A binder for this site faced a problem of mixed chemistry. The surface, made of helices and the loops beside them, combined greasy leucine, valine and isoleucine side chains with a tyrosine, acidic groups and several arginines. Any partner had to cover nonpolar surface without stranding those charges away from water.

The target was urease subunit gamma from Pseudomonadota, possibly a single domain of it: MDLRPFPFPLRQRGELLVDPRVEPRARLARGVKLNHPEAIALITDYVVEGARDGRSVADLMQAGAHVITKDQCMDGIPEMIHDVQVEATFPDGTKLVTVHHPIR

The starting binder was a nanobody of 117 residues: QVQLVESGGGLVQPGGSLRLSCAASRSISNAYMIGWYRQAPGKERESVASHYYLLNPTYADSVKGRFTISRDNAKNTVYLQMNSLKPEDTAVYYCTTRLKGERTPSWGQGTQVTVSS

Structure prediction before any mutation:
Amino acid sequence: MDLRPFPFPLRQRGELLVDPRVEPRARLARGVKLNHPEAIALITDYVVEGARDGRSVADLMQAGAHVITKDQCMDGIPEMIHDVQVEATFPDGTKLVTVHHPIR
Amino acid sequence: QVQLVESGGGLVQPGGSLRLSCAASRSISNAYMIGWYRQAPGKERESVASHYYLLNPTYADSVKGRFTISRDNAKNTVYLQMNSLKPEDTAVYYCTTRLKGERTPSWGQGTQVTVSS
């Protein structure tokens, strides 16, 4: 596999490809606190998957702020993330979903 | 596609409780999403409770603290525990799930919940 045009080498991830949508959920299951990029990825994935399931923008904006809690994140992460904006594909088109104050 | 059959609906007085059950025709242990929606007369269908794989369950603001989604993988059953019911909770309640690898969710036929004196 040629990895050179890839933004980061697969060797930095070891021998296994890591799906960022799966790895943050696996860390939560083990009781490991999320870092900044993990928290963003998890909230983003929640919105994307909810849009695929036909949930409304209003529902996802509200519910996305309750998917993970402050105690599931490393210290300081909740305060660093003011908003998460996701352009997501709904059954009736692409829409912008903004989750305000997403970690509480 | 998985077949879903809801039960446990009925007439209940305000302040009462009901537990809805949703029996799945196949294993839900690999479900990516389980959820409950409701539709009242003249209103759009709305999400009531959702539980995405390994995340915290989420609830509509109108039902937080009163409703709890859960499941029993051994029985292939999803539940919605509804406490402190109000007349505003009157609706047809639908169970939904999406198994991993499926493109669209499966839906049940619905069960009527009526909260009235």

All structures here were modelled, and every verdict on binding was a prediction, never a measurement. Residues are numbered sequentially along each chain, not by an antibody scheme.

At the outset, the nanobody's CDR2 loop lay across the target's Arg25, Tyr46 and Val67, with CDR1 and CDR3 reaching toward the target's Glu49 and Asp53. A script chose the changes, which were always to the binder. Each candidate was built on, and compared with, the best design so far, called the working design.

## Candidate 1

Tyrosine 32 to phenylalanine, tyrosine 52 to leucine and leucine 55 to serine together gave a far poorer predicted binder. The candidate could not be placed reliably on the target. Originally, Tyr32 hydrogen-bonded to target Arg25 and Asp45, and Tyr52 to target Asp53, while Leu55 nestled among target Arg25, Leu42, Tyr46 and Val67. Both hydroxyls and a hydrophobic side chain went at once, so no single change could be blamed.

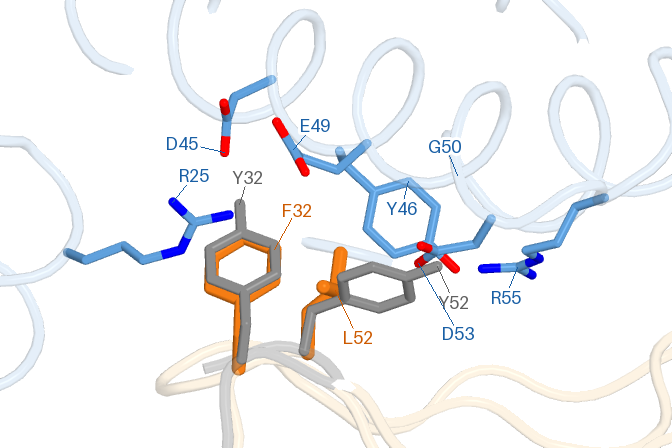
Tyrosine 32 to phenylalanine and tyrosine 52 to leucine near target Arg25, Asp45, Tyr46 and Asp53, with old side chains gray, new ones orange and target residues blue. The close-ups each come from a single predicted structure, whose polar contacts are dashed; the discussion ignores those that don't recur across predictions.

## Candidate 2

This candidate combined leucine 55 to aspartate, tyrosine 59 to valine and arginine 98 to alanine, and it ranked far lower. No dependable complex emerged. Aspartate would bring charge into Leu55's largely nonpolar niche, and alanine could not keep Arg98's salt bridges to target Glu49 and Asp53. Tyr59 had bonded to target Gln62 through its backbone, making that change less suspect.

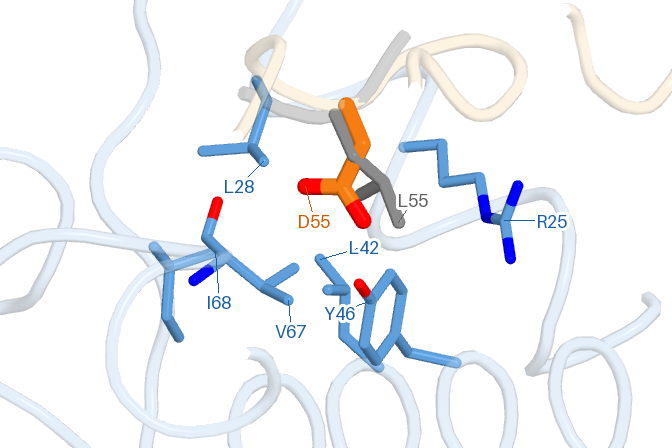
Leucine 55 to aspartate, overlaid on the earlier pose, among target Leu42, Tyr46, Val67 and Ile68.

## Candidate 3

With tyrosine 52 to lysine, leucine 54 to phenylalanine and leucine 55 to valine, the modelled interface deteriorated sharply. The binder's position became uncertain. These CDR2 residues had covered a strip running from target Ala29 to Tyr46 and Glu49. Lysine lacks the flat ring that Tyr52 laid against the target, and valine has less reach than leucine, so poorer packing was a plausible cause.

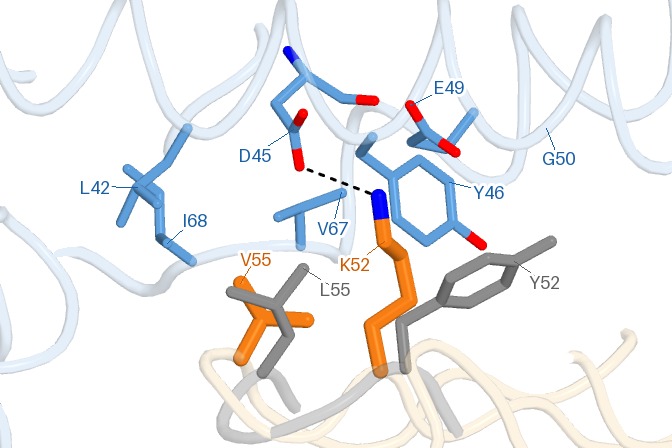
Tyrosine 52 to lysine and leucine 55 to valine beside target Leu42, Tyr46, Glu49 and Val67.

## Candidate 4

Methionine 33 to lysine, paired with proline 105 to tyrosine, produced a large predicted loss. Met33 in CDR1 had rested on target Asp53, which Pro105 in CDR3 only grazed. Lysine near aspartate might look attractive, yet the model found no convincing arrangement, and those modest original contacts did not explain why.

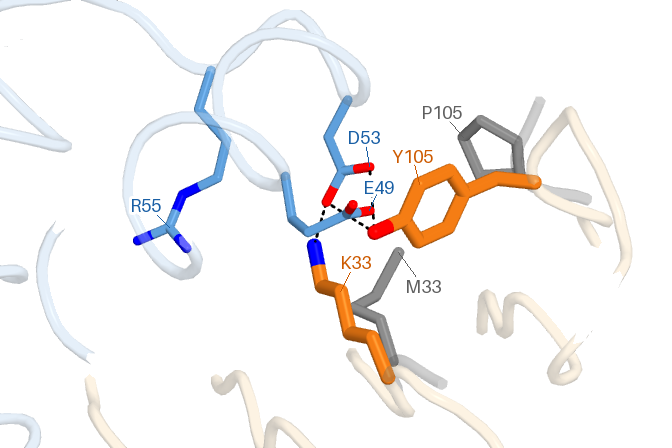
Methionine 33 to lysine and proline 105 to tyrosine near target Glu49, Asp53 and Arg55.

## Candidate 5

Leucine 55 to lysine and arginine 98 to tryptophan scored far below the working design. No trustworthy binding geometry remained. Lysine would set a positive charge against target Leu42 and Val67, close to target Arg25. Tryptophan, despite its size, offered no charge to pair with target Glu49 and Asp53. Either mismatch might have sufficed.

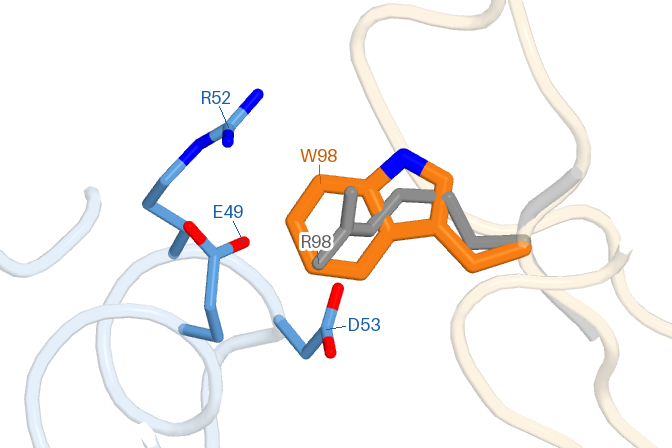
Arginine 98 to tryptophan, superimposed on the earlier pose, with target Glu49, Arg52 and Asp53.

## Candidate 6

Next came tyrosine 52 to aspartate and leucine 54 to phenylalanine, which made a much poorer predicted binder. Its placement was unreliable. Tyr52 had contacted the acidic target residues Glu49 and Asp53, so aspartate there risked repulsion besides surrendering the ring. Phenylalanine also added bulk where Leu54 had met target Arg25 and Ala29.

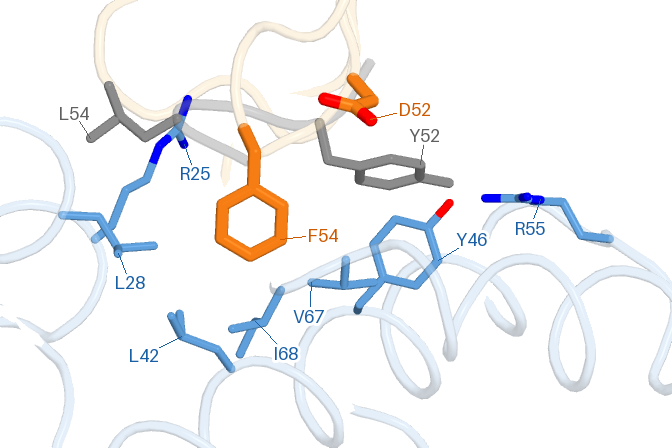
Leucine 54 to phenylalanine and tyrosine 52 to aspartate with target Arg25, Leu28, Tyr46 and Arg55.

## Candidate 7

After leucine 54 to isoleucine and asparagine 56 to aspartate, the candidate ranked lower. Ile54 still lay against target Arg25 and Ala29, but Asp56 held no lasting contact. Asn56 had hydrogen-bonded to target Gln72 and the backbone of target Val67. Its amide can donate hydrogen bonds, whereas a carboxylate only accepts them, which probably mattered. The binder's Thr58 and Lys64 also let go of target His66, although its Tyr37 gained a bond to the backbone of target Asp53. The starting sequence remained the working design.

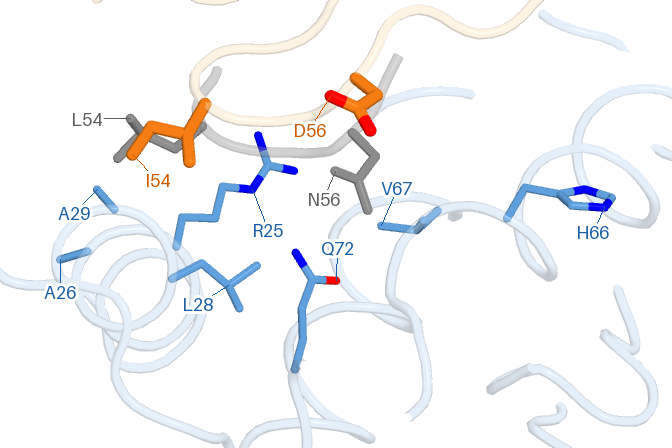
Leucine 54 to isoleucine and asparagine 56 to aspartate near target Arg25, Ala29, Val67 and Gln72.

## Candidate 8

Tyrosine 32 to alanine and serine 50 to leucine yielded a predicted gain. Ala32 gave up the hydrogen bonds to target Arg25 and Asp45 and merely brushed target Glu49, so those bonds were evidently dispensable here. In CDR2, Leu50 packed against target Arg55, which serine had scarcely reached. An arginine's hydrocarbon stem can partner a nonpolar side chain, and this may have helped. Elsewhere, the binder's Ser47 bonded to target Asp59, and its Met33 eased off target Asp53. Both changes entered the working design.

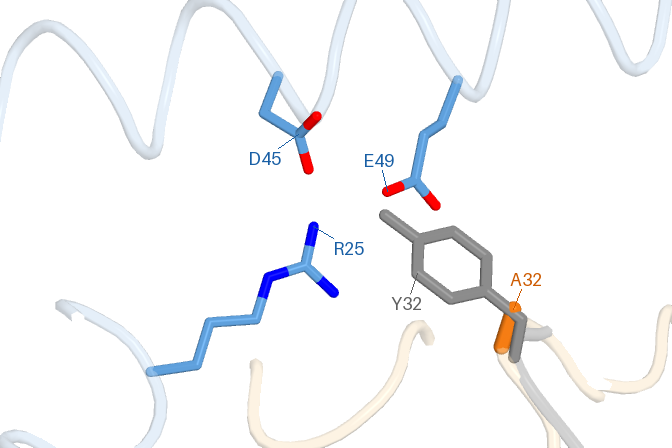
Tyrosine 32 to alanine beside target Arg25, Asp45 and Glu49.

## Candidate 9

Leucine 54 to phenylalanine and arginine 103 to isoleucine brought a large predicted loss. Phe54 kept leucine's partners, target Arg25 and Ala29. Ile103 in CDR3 made a backbone hydrogen bond to target Arg52, which Arg103 had only skimmed, and the binder's Leu55 shifted from target Arg25 toward Val67. These small rearrangements did not account for so steep a fall.

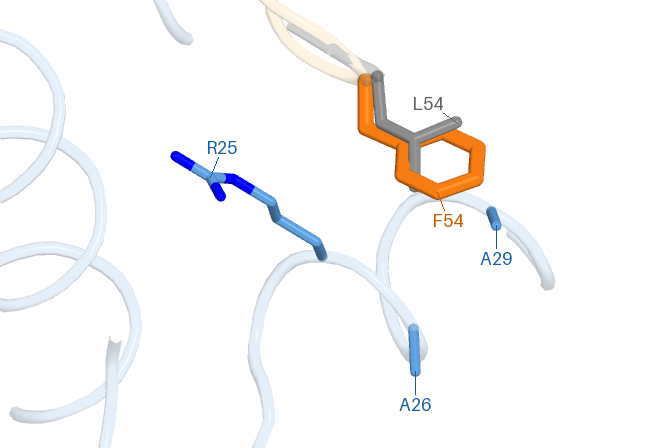
Leucine 54 to phenylalanine against target Arg25, Ala26 and Ala29.

## Candidate 10

The pair leucine 50 to glutamate and leucine 55 to valine ranked far below the working design. Glutamate could in principle have paired with target Arg55, but no well-defined complex formed. Valine shortened the side chain that had reached target Leu42 and Tyr46. Both positions may have depended on leucine's nonpolar reach, though neither was tested alone.

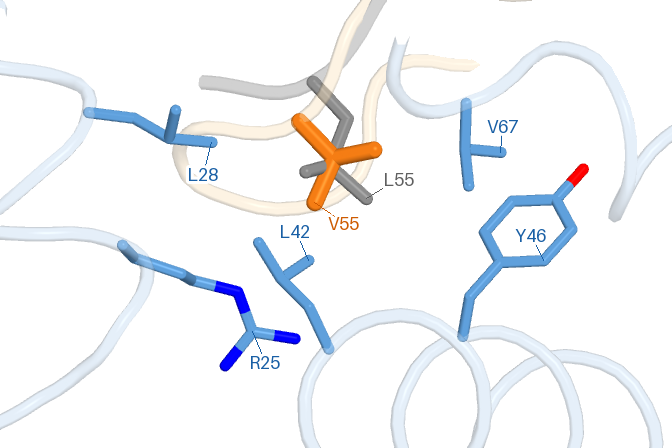
Leucine 55 to valine among target Arg25, Leu42, Tyr46 and Val67.

## Candidate 11

With isoleucine 34 to methionine and leucine 54 to proline, the modelled interface improved. Position 34 in CDR1 made no persistent target contact in either form. Pro54 retained target Arg25 and Ala29 and added Leu28. The binder's Leu55 left target Arg25 for Val67 and Ile68, and its Tyr52 settled onto target Gly50, while hydrogen bonds from Ser47 and the Tyr53 backbone disappeared. Proline restricts the backbone and may have seated CDR2 more snugly, although an internal effect of Met34 could not be excluded. Both changes were carried forward.

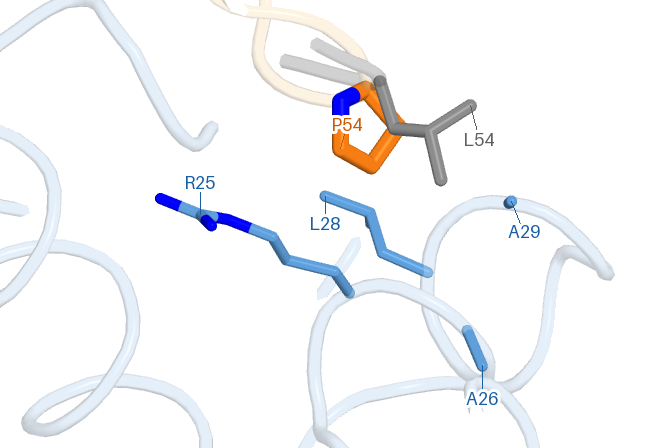
Leucine 54 to proline next to target Arg25, Leu28 and Ala29.

## Candidate 12

Threonine 58 to glycine and arginine 103 to serine made a poorer predicted binder. Thr58 had leaned on target Ala63 and His66, and glycine, with no side chain, lost both. Position 103 stayed at the fringe of target Arg52. Lost packing and a looser CDR2 backbone were the more visible explanations.

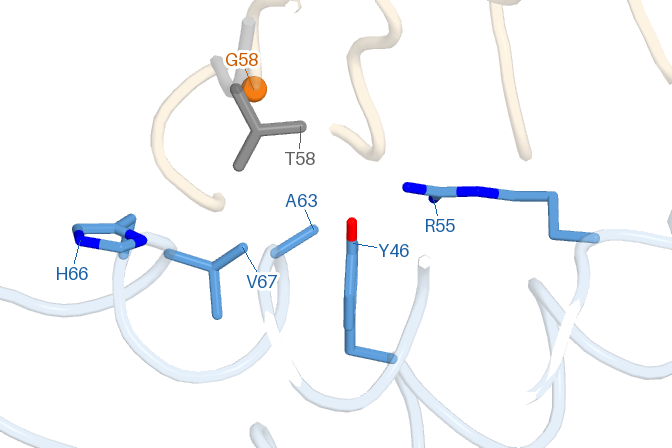
Threonine 58 to glycine near target Tyr46, Ala63 and His66.

## Candidate 13

Proline 54 to alanine, together with proline 105 to alanine, scored below the working design. Ala54 kept target Arg25 but lost Leu28 and Ala29, and Ala105 no longer rested on target Asp53. The binder's Tyr52 withdrew from target Gly50 and its Leu55 from target Ile68. Hydrogen bonds returned at the binder's Ser47, Tyr53 and Thr58, but apparently did not compensate for the lost packing.

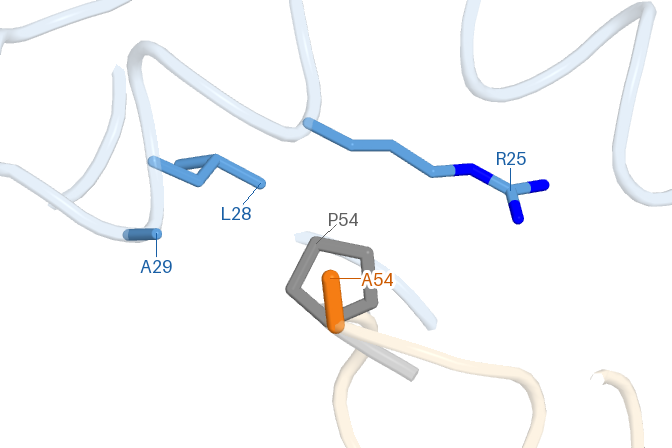
Proline 54 to alanine beside target Arg25, Leu28 and Ala29.

## Candidate 14

Proline 57 to histidine and arginine 103 to glutamate caused the modelled interface to deteriorate severely. The binder found no settled position. Pro57 had made only glancing contact with target His66, as had Arg103 with target Arg52, so direct contacts explained little. Proline may have been shaping CDR2, or the charge reversal may have disturbed CDR3.

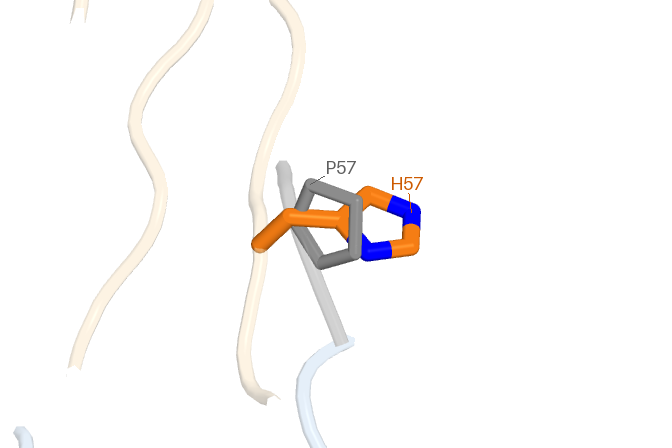
Proline 57 to histidine, laid onto the earlier pose, with no target residue close enough to draw.

## Candidate 15

Combining proline 54 to valine, proline 57 to leucine and arginine 98 to histidine gave a much poorer predicted binder. The modelled placement could not be trusted. CDR2 lost the constraint of both prolines, including the one against target Leu28 and Ala29. Histidine, shorter than arginine and mostly neutral, was unlikely to sustain the salt bridges to target Glu49 and Asp53.

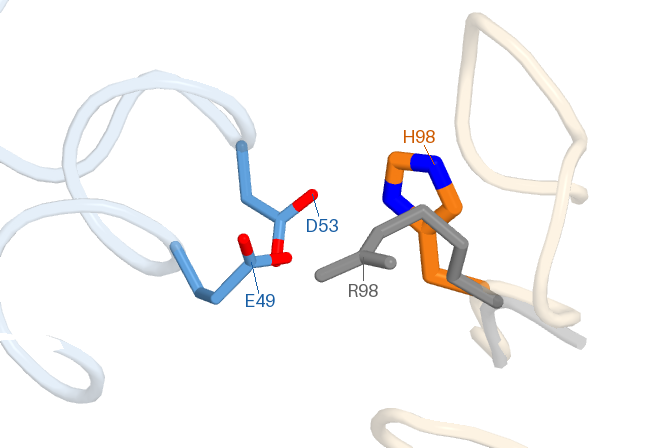
Arginine 98 to histidine, overlaid on the earlier pose, near target Glu49 and Asp53.

## Candidate 16

Methionine 33 to arginine, threonine 58 to glutamine and arginine 98 to tyrosine ranked far lower. No credible complex was obtained. Tyrosine removed the charge facing target Glu49 and Asp53, and a new arginine at position 33, previously just within reach of that aspartate, did not rescue the design. Glutamine may also have fitted poorly where compact Thr58 met target Ala63 and His66.

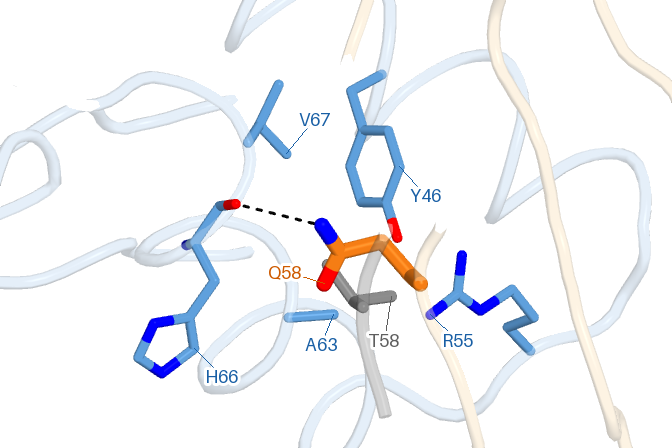
Threonine 58 to glutamine among target Tyr46, Ala63, His66 and Val67.

## Candidate 17

Tyrosine 53 to phenylalanine, lysine 100 to arginine and proline 105 to alanine scored above the working design. Lys100 in CDR3 had no stable target contact, whereas Arg100 packed against target Arg25. Although both are positive, flat guanidinium groups can stack, which may have offset the repulsion. Position 53 stayed peripheral, grazing target Arg25 instead of Ala29. Ala105 again lost target Asp53, suggesting that position 54 had been the costlier change in candidate 13. All three changes were kept, with no way to apportion credit.

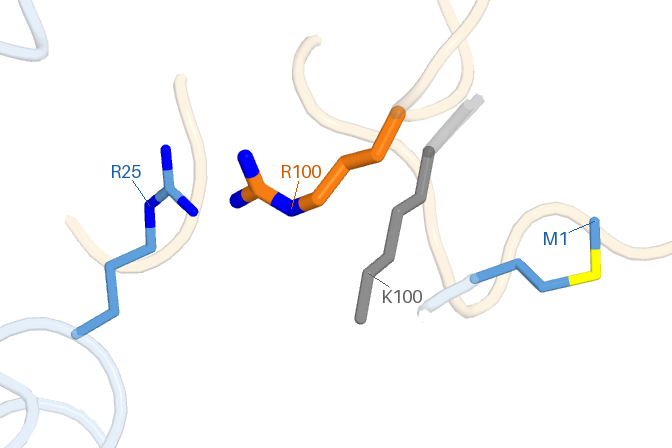
Lysine 100 to arginine beside target Met1 and Arg25.

## The final design

Candidate 17 was the best overall, ranking far above the start with a confidently predicted interface. It carried Ala32, Met34, Leu50, Phe53, Pro54, Arg100 and Ala105.

Its sequence was: QVQLVESGGGLVQPGGSLRLSCAASRSISNAAMMGWYRQAPGKERESVALHYFPLNPTYADSVKGRFTISRDNAKNTVYLQMNSLKPEDTAVYYCTTRLRGERTASWGQGTQVTVSS

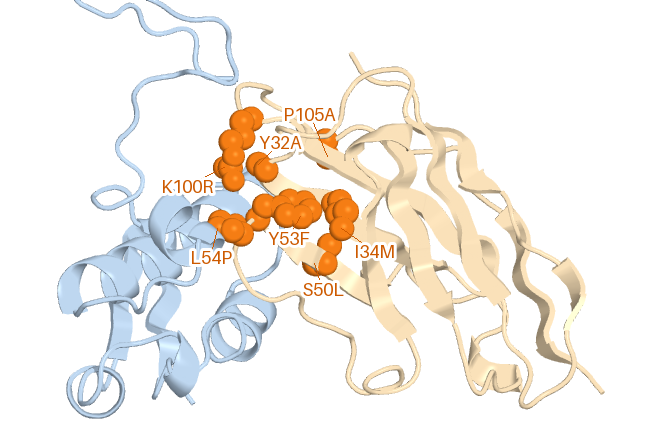
The final complex, with the target pale blue, the binder pale orange and side chains that differ from the start as orange spheres.

## What this target wanted

The predictions favored an interface carried by CDR2: leucine at 50 against target Arg55, tyrosine at 52 covering target Tyr46 and bonding to Asp53, and compact, rigid proline at 54 against target Arg25, Leu28 and Ala29. They also favored leucine at 55, among target Leu42, Tyr46, Val67 and Ile68, and asparagine at 56, bonding to target Val67 and Gln72.

In CDR3, the preference was for arginine at 98, pairing with target Glu49 and Asp53 despite nearby Arg52. Arginine at 100 against target Arg25 possibly helped, and the backbone of Glu102 bonded to target Arg52.

The predictions argued against charged replacements at binder positions 33, 50, 52, 55 and 56, shorter side chains at 55, phenylalanine at 54, and giving up Pro57, Thr58, Arg98 or Arg103. Because changes always came in groups, each of these warnings remained an inference. Broadly, the models favored close packing around a conserved polar core over simply adding hydrogen bonds or opposite charges.